Edits to a nanobody against the Doc toxin

The target is the bacterial Doc toxin (death on curing protein): MKIHWSVIAEDDLDAIYDYIAQDQPKNAERFTDKLVDSVEPLQDNPYMGRPVPEAEDRNDVRELIQQGYRILYLVQAEREQIQILTIFHGSLNLAGFPTKPWEV

The starting nanobody, numbered sequentially like the target, is: EVQLVESGGGLVQPGGSLRLSCAASGFTFDDFLMSWVRQAPGKGLEWVATISRDGSSTDYVDSVKGRFTISRDNAKKSLYLQMNSLRAEDTAVYYCARAKHPWSIFLYRGQGTLVTVSS

Here is the predicted structure of the unmutated complex.
């Protein structure tokens, strides 16, 4: 399957990079490269991530956990595509938000 | 450097009110969504409220709807949370956070201000 990064997920990578780079510029690239690299296996293993707990009965909404971040993705089997939806810190609970990443 | 400084926390009785403030510097305040998040003792971060860049749209977690009001003053680079009808379960450290998207709100936040609601 092809991996597509949403605009939101790209903005999230940029924000993570900029945040780390304020104090640790050498580590910012290394950290964000590792996030990007972690999604590569999804091309051959689309369901290797866990179901997103906040997404209840959505088996097509899944996540990887990498370096304390949740990488949310959508498996679009009919398009042979994986869409990276967003990356956010694992301490956040999505349940309270009125709109979820997979609903935009 | 990006700075967010929360203030206005304290000890208050149930049913009371507090107004939290957040002073922002080191970035273009108007370009960002602003949020309040809170962390109760021993819990993860809970999203409380978000306000759009120009202040025209607001959203709240269900548990605070009708009691809390988020507002911003872009000229003063400030974010506010008016908290009314406070309950014991509102006890937490409250953080002001900026984000480009609602789910990105944890990257830049201040040190927090403690709100304790207790008889």
């Amino acid at each position: 399957m092809k991996i597509h990064w949403s605009v939101i997920a790209e903005d999230d990578l940029d924000a993570i990079y900029d945040y780390i780079a304020q104090d640790q510029p050498k580590n910012a690239e290394r950290f964000t490269d590792k996030l990007v690299d972690s999604v590569e296996p999804l091309q051959d293993n689309p369901y290797m991530g866990r179901p997103v707990p906040e997404a209840e009965d959505r088996n097509d909404v899944r996540e990887l956990i990498q370096q304390g971040y949740r990488i949310l993705y959508l498996v679009q089997a009919e398009r042979e595509q994986i869409q990276i939806l967003t990356i956010f810190h694992g301490s956040l609970n999505l349940a309270g938000f009125p709109t979820k990443p997979w609903e935009v | 450097e990006v700075q967010l400084v929360e203030s206005g926390g304290g000890l208050v009785q149930p049913g009371g009110s507090l107004r939290l403030s957040c002073a922002a510097s080191g970035f273009t305040f108007d370009d960002f969504l602003m949020s309040w998040v809170r962390q109760a003792p021993g819990k993860g971060l809970e999203w409380v409220a978000t306000i759009s860049r120009d202040g025209s749209s607001t959203d709240y977690v269900d548990s605070v709807k009708g009691r809390f009001t988020i507002s911003r003053d872009n000229a003063k680079k400030s974010l506010y949370l008016q908290m009314n009808s406070l309950r014991a379960e509102d006890t937490a450290v409250y953080y002001c956070a900026r984000a480009k998207h609602p789910w990105s709100i944890f990257l830049y936040r201040g040190q927090g201000t403690l709100v304790t609601v207790s008889s």

Every structure and outcome described here is a computational prediction, not a measurement.

F106, in the binder's CDR3 loop, rests against target H89 and L92. What is the net effect on predicted binding when the starting design, the first parent, receives F106->R?

Result: A large net loss. The mutant cannot be placed reliably on the target. A long, charged side chain probably fits poorly beside the nonpolar target L92.

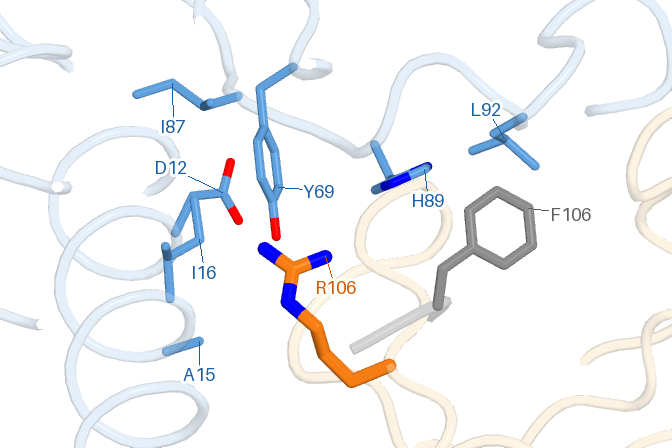
F106->R is laid onto the parent's pose near target H89 and L92, with the old side chain gray, the new one orange and target residues blue. The close-ups each come from a single predicted structure, whose polar contacts are dashed; the description keeps to bonds found in a majority of the models.

W103 in CDR3 touches target I8, L94, F97, K100, P101 and V104, and hydrogen bonds to the backbone of target T99. Is W103->I expected to help or harm binding?

Result: It harms predicted binding, and the pose becomes uncertain. Isoleucine is nonpolar too, but likely cannot replace the broad indole ring or its hydrogen bond donor.

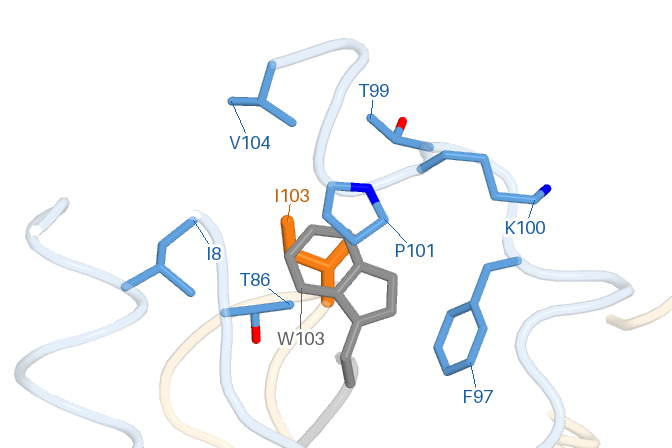
W103->I is shown with target I8, F97, P101 and V104.

Binder F106 still lies against target H89 and L92. Is predicted binding preserved in the F106->V mutant?

Result: Preserved and improved, so this mutant becomes the parent. Valine keeps both contacts and binder I105 now reaches target L92, although binder P102 loses target F97 and binder L107 loses target Y69. A compact nonpolar side chain may let the loop settle more comfortably.

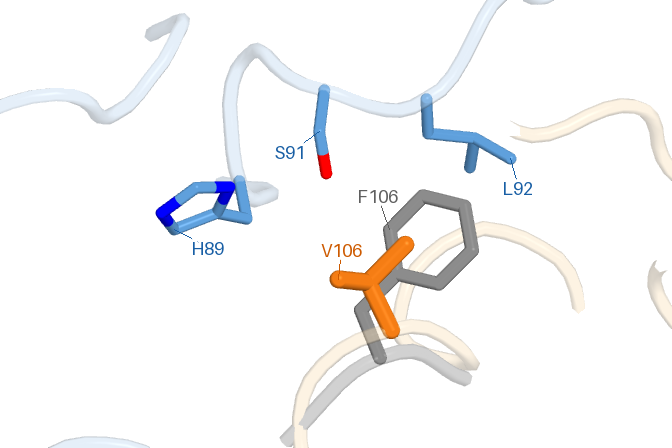
F106->V is shown with target H89, S91 and L92.

D59 in CDR2 touches target P98. Does D59->Y impair modelled binding?

Result: Yes, severely. Tyrosine still meets target P98, but binder W103 trades its hydrogen bond with the target T99 backbone for one with target T86, and binder I105 loses target L92. The bulkier ring may shift how CDR3 sits.

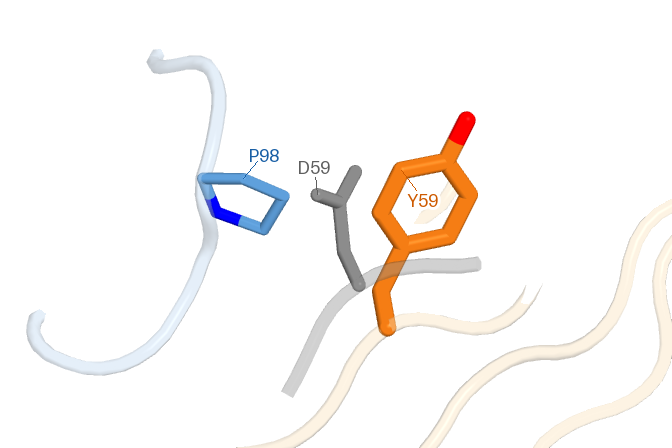
D59->Y is shown beside target P98.

Y108 in CDR3 lies against target Y19 and hydrogen bonds to its backbone and to target Q22. What is the net effect of Y108->K on predicted binding?

Result: A large net loss, with no dependable pose. Flexible, charged lysine is probably a poor substitute for a flat ring against this target helix.

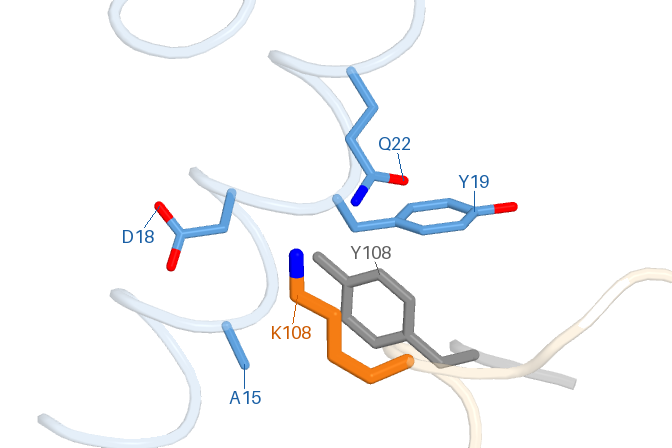
Y108->K is shown with target A15, D18, Y19 and Q22.

H101 in CDR3 touches target I8 and D11 and hydrogen bonds to the latter. Does H101->V help or harm computed binding?

Result: It harms it greatly, leaving the binder's placement unclear. Valine's side chain cannot hydrogen bond to the target aspartate, which may explain the loss.

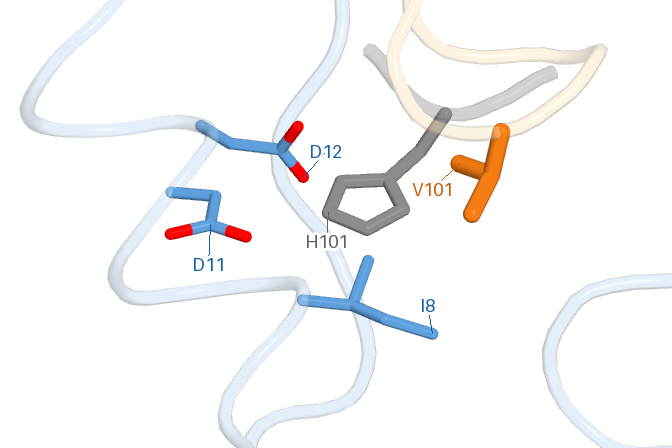
H101->V is shown with target I8, D11 and D12.

The binder's K100, in CDR3, forms a salt bridge with target D11. Is predicted binding preserved with K100->Y?

Result: Yes, essentially preserved, and the parent stays as it is. Tyrosine touches target D11 and A15 and hydrogen bonds to target D12. Binder H101 moves its hydrogen bond from target D11 to D12, binder P102 regains target F97, and binder W103 loses target I8. The gains and losses appear to cancel.

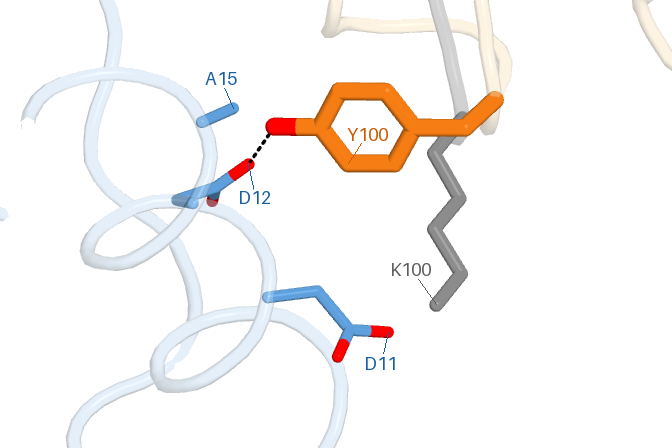
K100->Y is shown with target D11, D12 and A15.

Binder W103 sits among target residues including I8, L94, F97 and V104. Does W103->R impair predicted binding?

Result: Yes, heavily, and no convincing complex emerges. Arginine offers length and hydrogen bond donors, but its charge is probably costly in this largely nonpolar pocket.

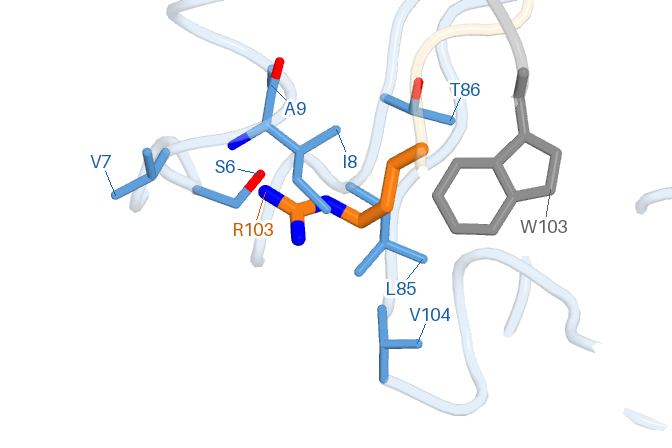
W103->R is laid onto the parent's pose near target I8, T86 and V104.

Binder H101 both touches target I8 and hydrogen bonds to target D11. What net effect is H101->L expected to have on binding?

Result: A large predicted loss, with the pose unresolved. Leucine is close to histidine in size, which suggests that filling the space is not enough.

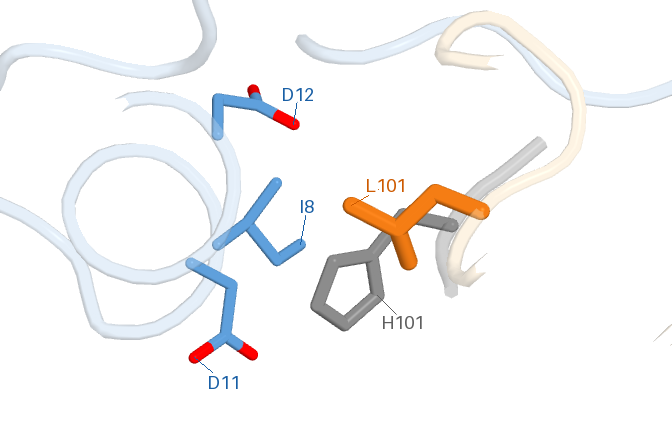
H101->L is shown with target I8, D11 and D12.

H101->S puts a small hydroxyl side chain in place of the binder ring that meets target I8 and D11. Does it help or harm modelled binding?

Result: It does substantial harm, and no reliable pose is found. Serine can hydrogen bond, but is probably too short to span both target residues.

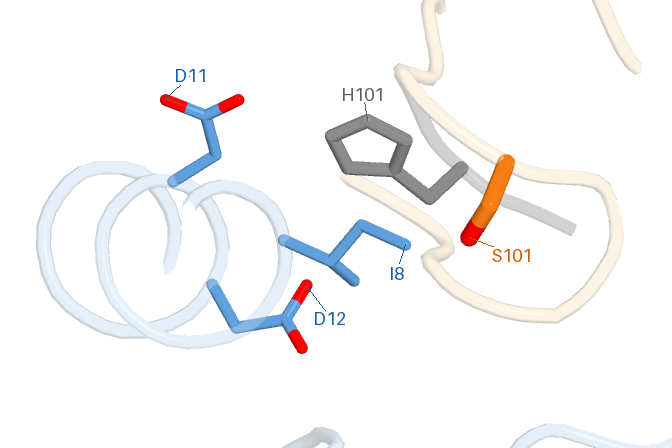
H101->S is shown with target I8, D11 and D12.

Binder W103 touches target F97, P101 and their neighbours and bonds to the target T99 backbone. Is predicted binding preserved with W103->E?

Result: No, it is sharply reduced, and the binder has no clear placement. Although target K100 is nearby, glutamate likely leaves the pocket underfilled and buries a charge.

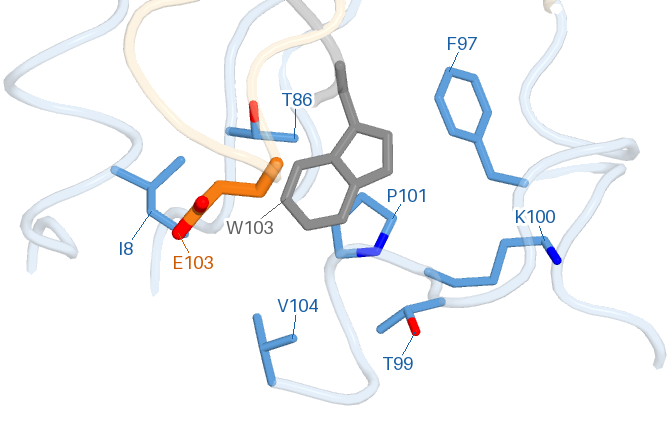
W103->E is laid onto the parent's pose near target F97, T99, K100 and P101.

S104 in CDR3 hydrogen bonds to target D12. Does S104->H impair computed binding?

Result: Yes, by a wide margin, with no trustworthy pose. A ring may be too bulky for the spot where a small hydroxyl meets the target aspartate.

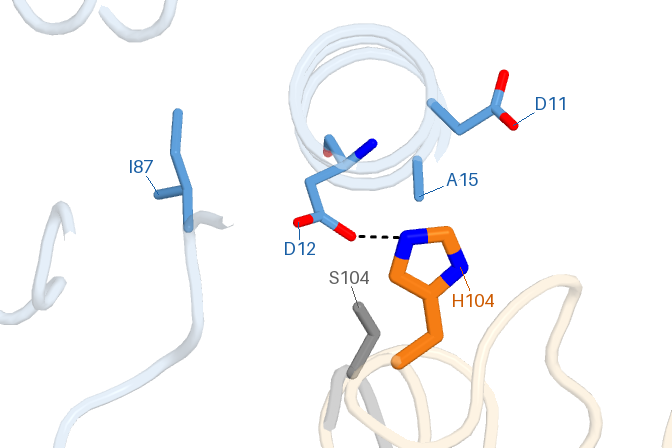
S104->H is shown with target D11, D12, A15 and I87.

H101->F swaps the binder ring lying against target I8 and D11 for another aromatic ring. What is the net effect on predicted binding?

Result: A large net loss, and the complex is poorly defined. Phenylalanine lacks histidine's ring nitrogens, so a flat shape without hydrogen bonding seems insufficient.

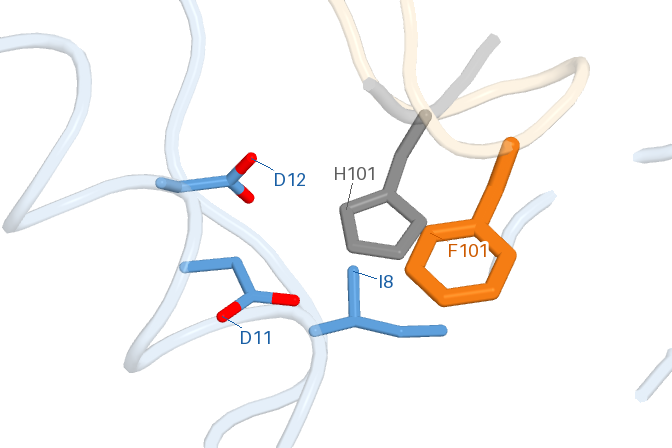
H101->F is shown with target I8, D11 and D12.

A99 in CDR3 makes no consistent contact with the target. Does A99->S help or harm predicted binding?

Result: It helps, and this mutant, which also carries V106, becomes the parent. Serine has no lasting target contact either. Elsewhere, binder V2 gains contact and a backbone hydrogen bond with target Q22, binder L45 reaches target H89, and binder Y108 loses its bond to the target Y19 backbone. The benefit is presumably indirect, perhaps through the shape of the loop.

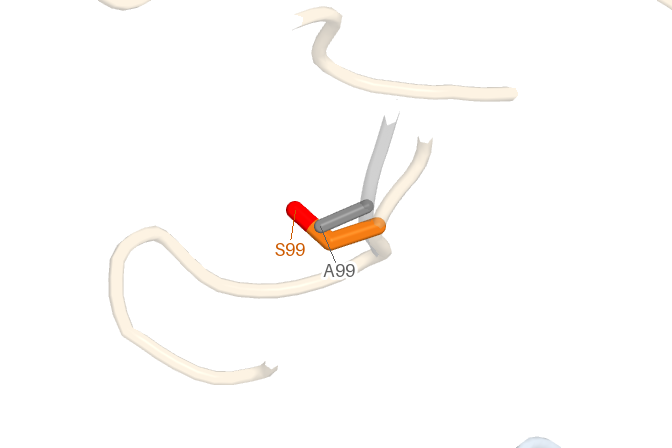
A99->S is shown with no target residue close enough to draw.

In this parent, binder Y108 only grazes target Y19. Is modelled binding preserved with Y108->A?

Result: No, it is greatly reduced. Alanine also just brushes target Y19, but binder V2 stops resting against target Q22, and target H89 loses both its contact with binder L45 and a backbone hydrogen bond with binder I105. The ring may support the surrounding interface despite its scant direct contact.

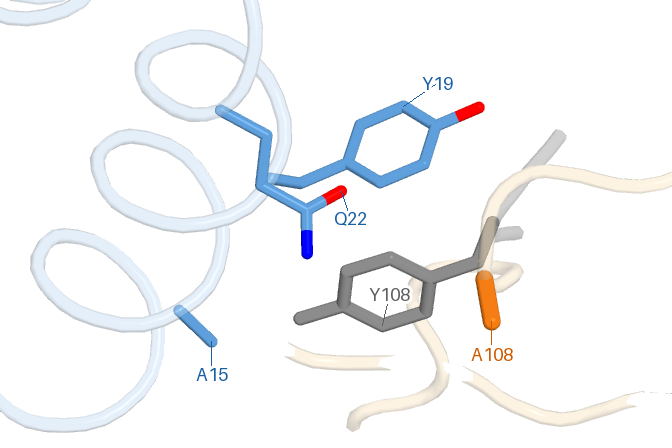
Y108->A is shown with target A15, Y19 and Q22.

Binder H101 still touches target I8 and hydrogen bonds to target D11. Does H101->Q impair predicted binding?

Result: Yes, strongly. Glutamine keeps only the contact with target I8. Binder K100 also loses target D11, and the links from binder L45 and I105 to target H89 disappear. A flexible amide apparently cannot reproduce the ring's hydrogen bond geometry.

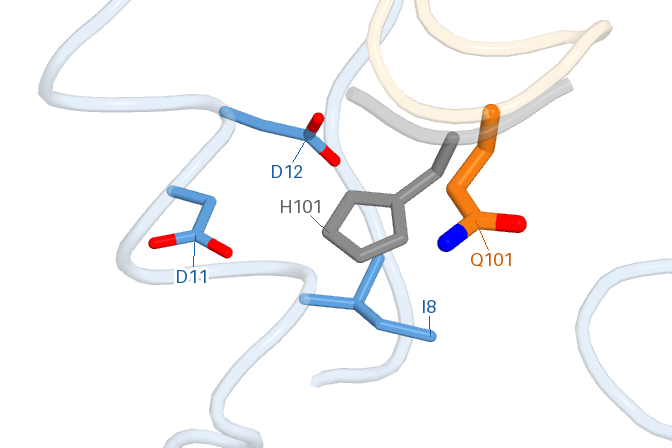
H101->Q is shown with target I8, D11 and D12.

H101->K replaces the binder histidine bonded to the acidic target D11 with a positively charged residue. What is the net effect on computed binding?

Result: A large net loss, with no settled pose. Opposite charge alone seems unable to replace histidine's fit against target I8 and D11.

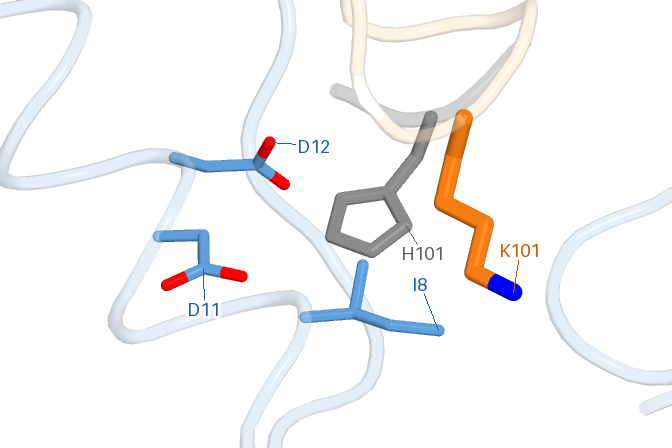
H101->K is shown with target I8, D11 and D12.

In the current parent, P102 in CDR3 rests on target F97. Does P102->G help or harm predicted binding?

Result: It harms it greatly. Glycine hardly reaches target F97. Binder I105 picks up that contact but loses its backbone bond to target H89, while target H89 and L92 meet binder V106 instead of L45. Proline probably supplies both nonpolar surface and loop rigidity.

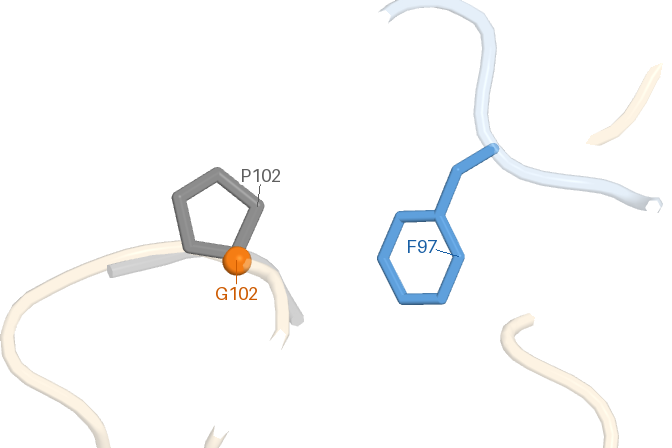
P102->G is shown beside target F97.

The best design carries F106->V and A99->S and is predicted to bind far better than the start: EVQLVESGGGLVQPGGSLRLSCAASGFTFDDFLMSWVRQAPGKGLEWVATISRDGSSTDYVDSVKGRFTISRDNAKKSLYLQMNSLRAEDTAVYYCARSKHPWSIVLYRGQGTLVTVSS

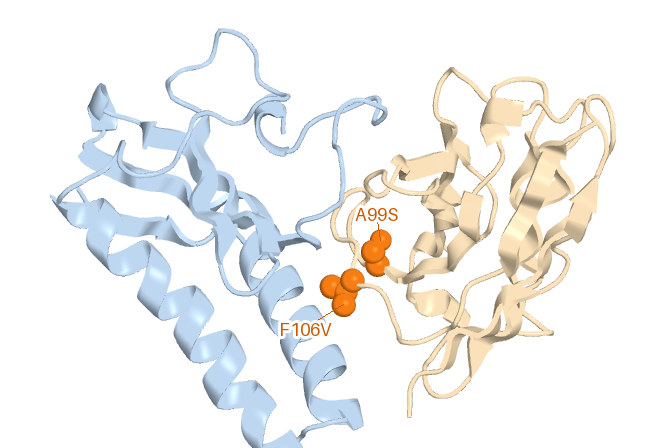
The final complex shows the target in pale blue and the binder in pale orange, with the side chains from F106->V and A99->S as orange spheres.

Against this target, the predictions favor a precisely shaped CDR3. It needs histidine at binder position 101 for target I8 and D11, proline at 102 for target F97, tryptophan at 103 for the pocket around target F97, P101 and V104, and a small serine at 104 for target D12. Binder I105 pairs its backbone with target H89, while framework L45 and W47 cover the target stretch from H89 to P98, though none of these three is tested by an edit.

Around that core, the predictions favor compact valine at binder position 106, which ends up against target A15 and I16, along with serine at 99 and tyrosine at 108, both probably acting indirectly. Position 100 accepts lysine or tyrosine. They argue against replacing the histidine at 101, putting charge at 103, 106 or 108, adding bulk at 59 or 104, and trimming the side chains at 102 or 108.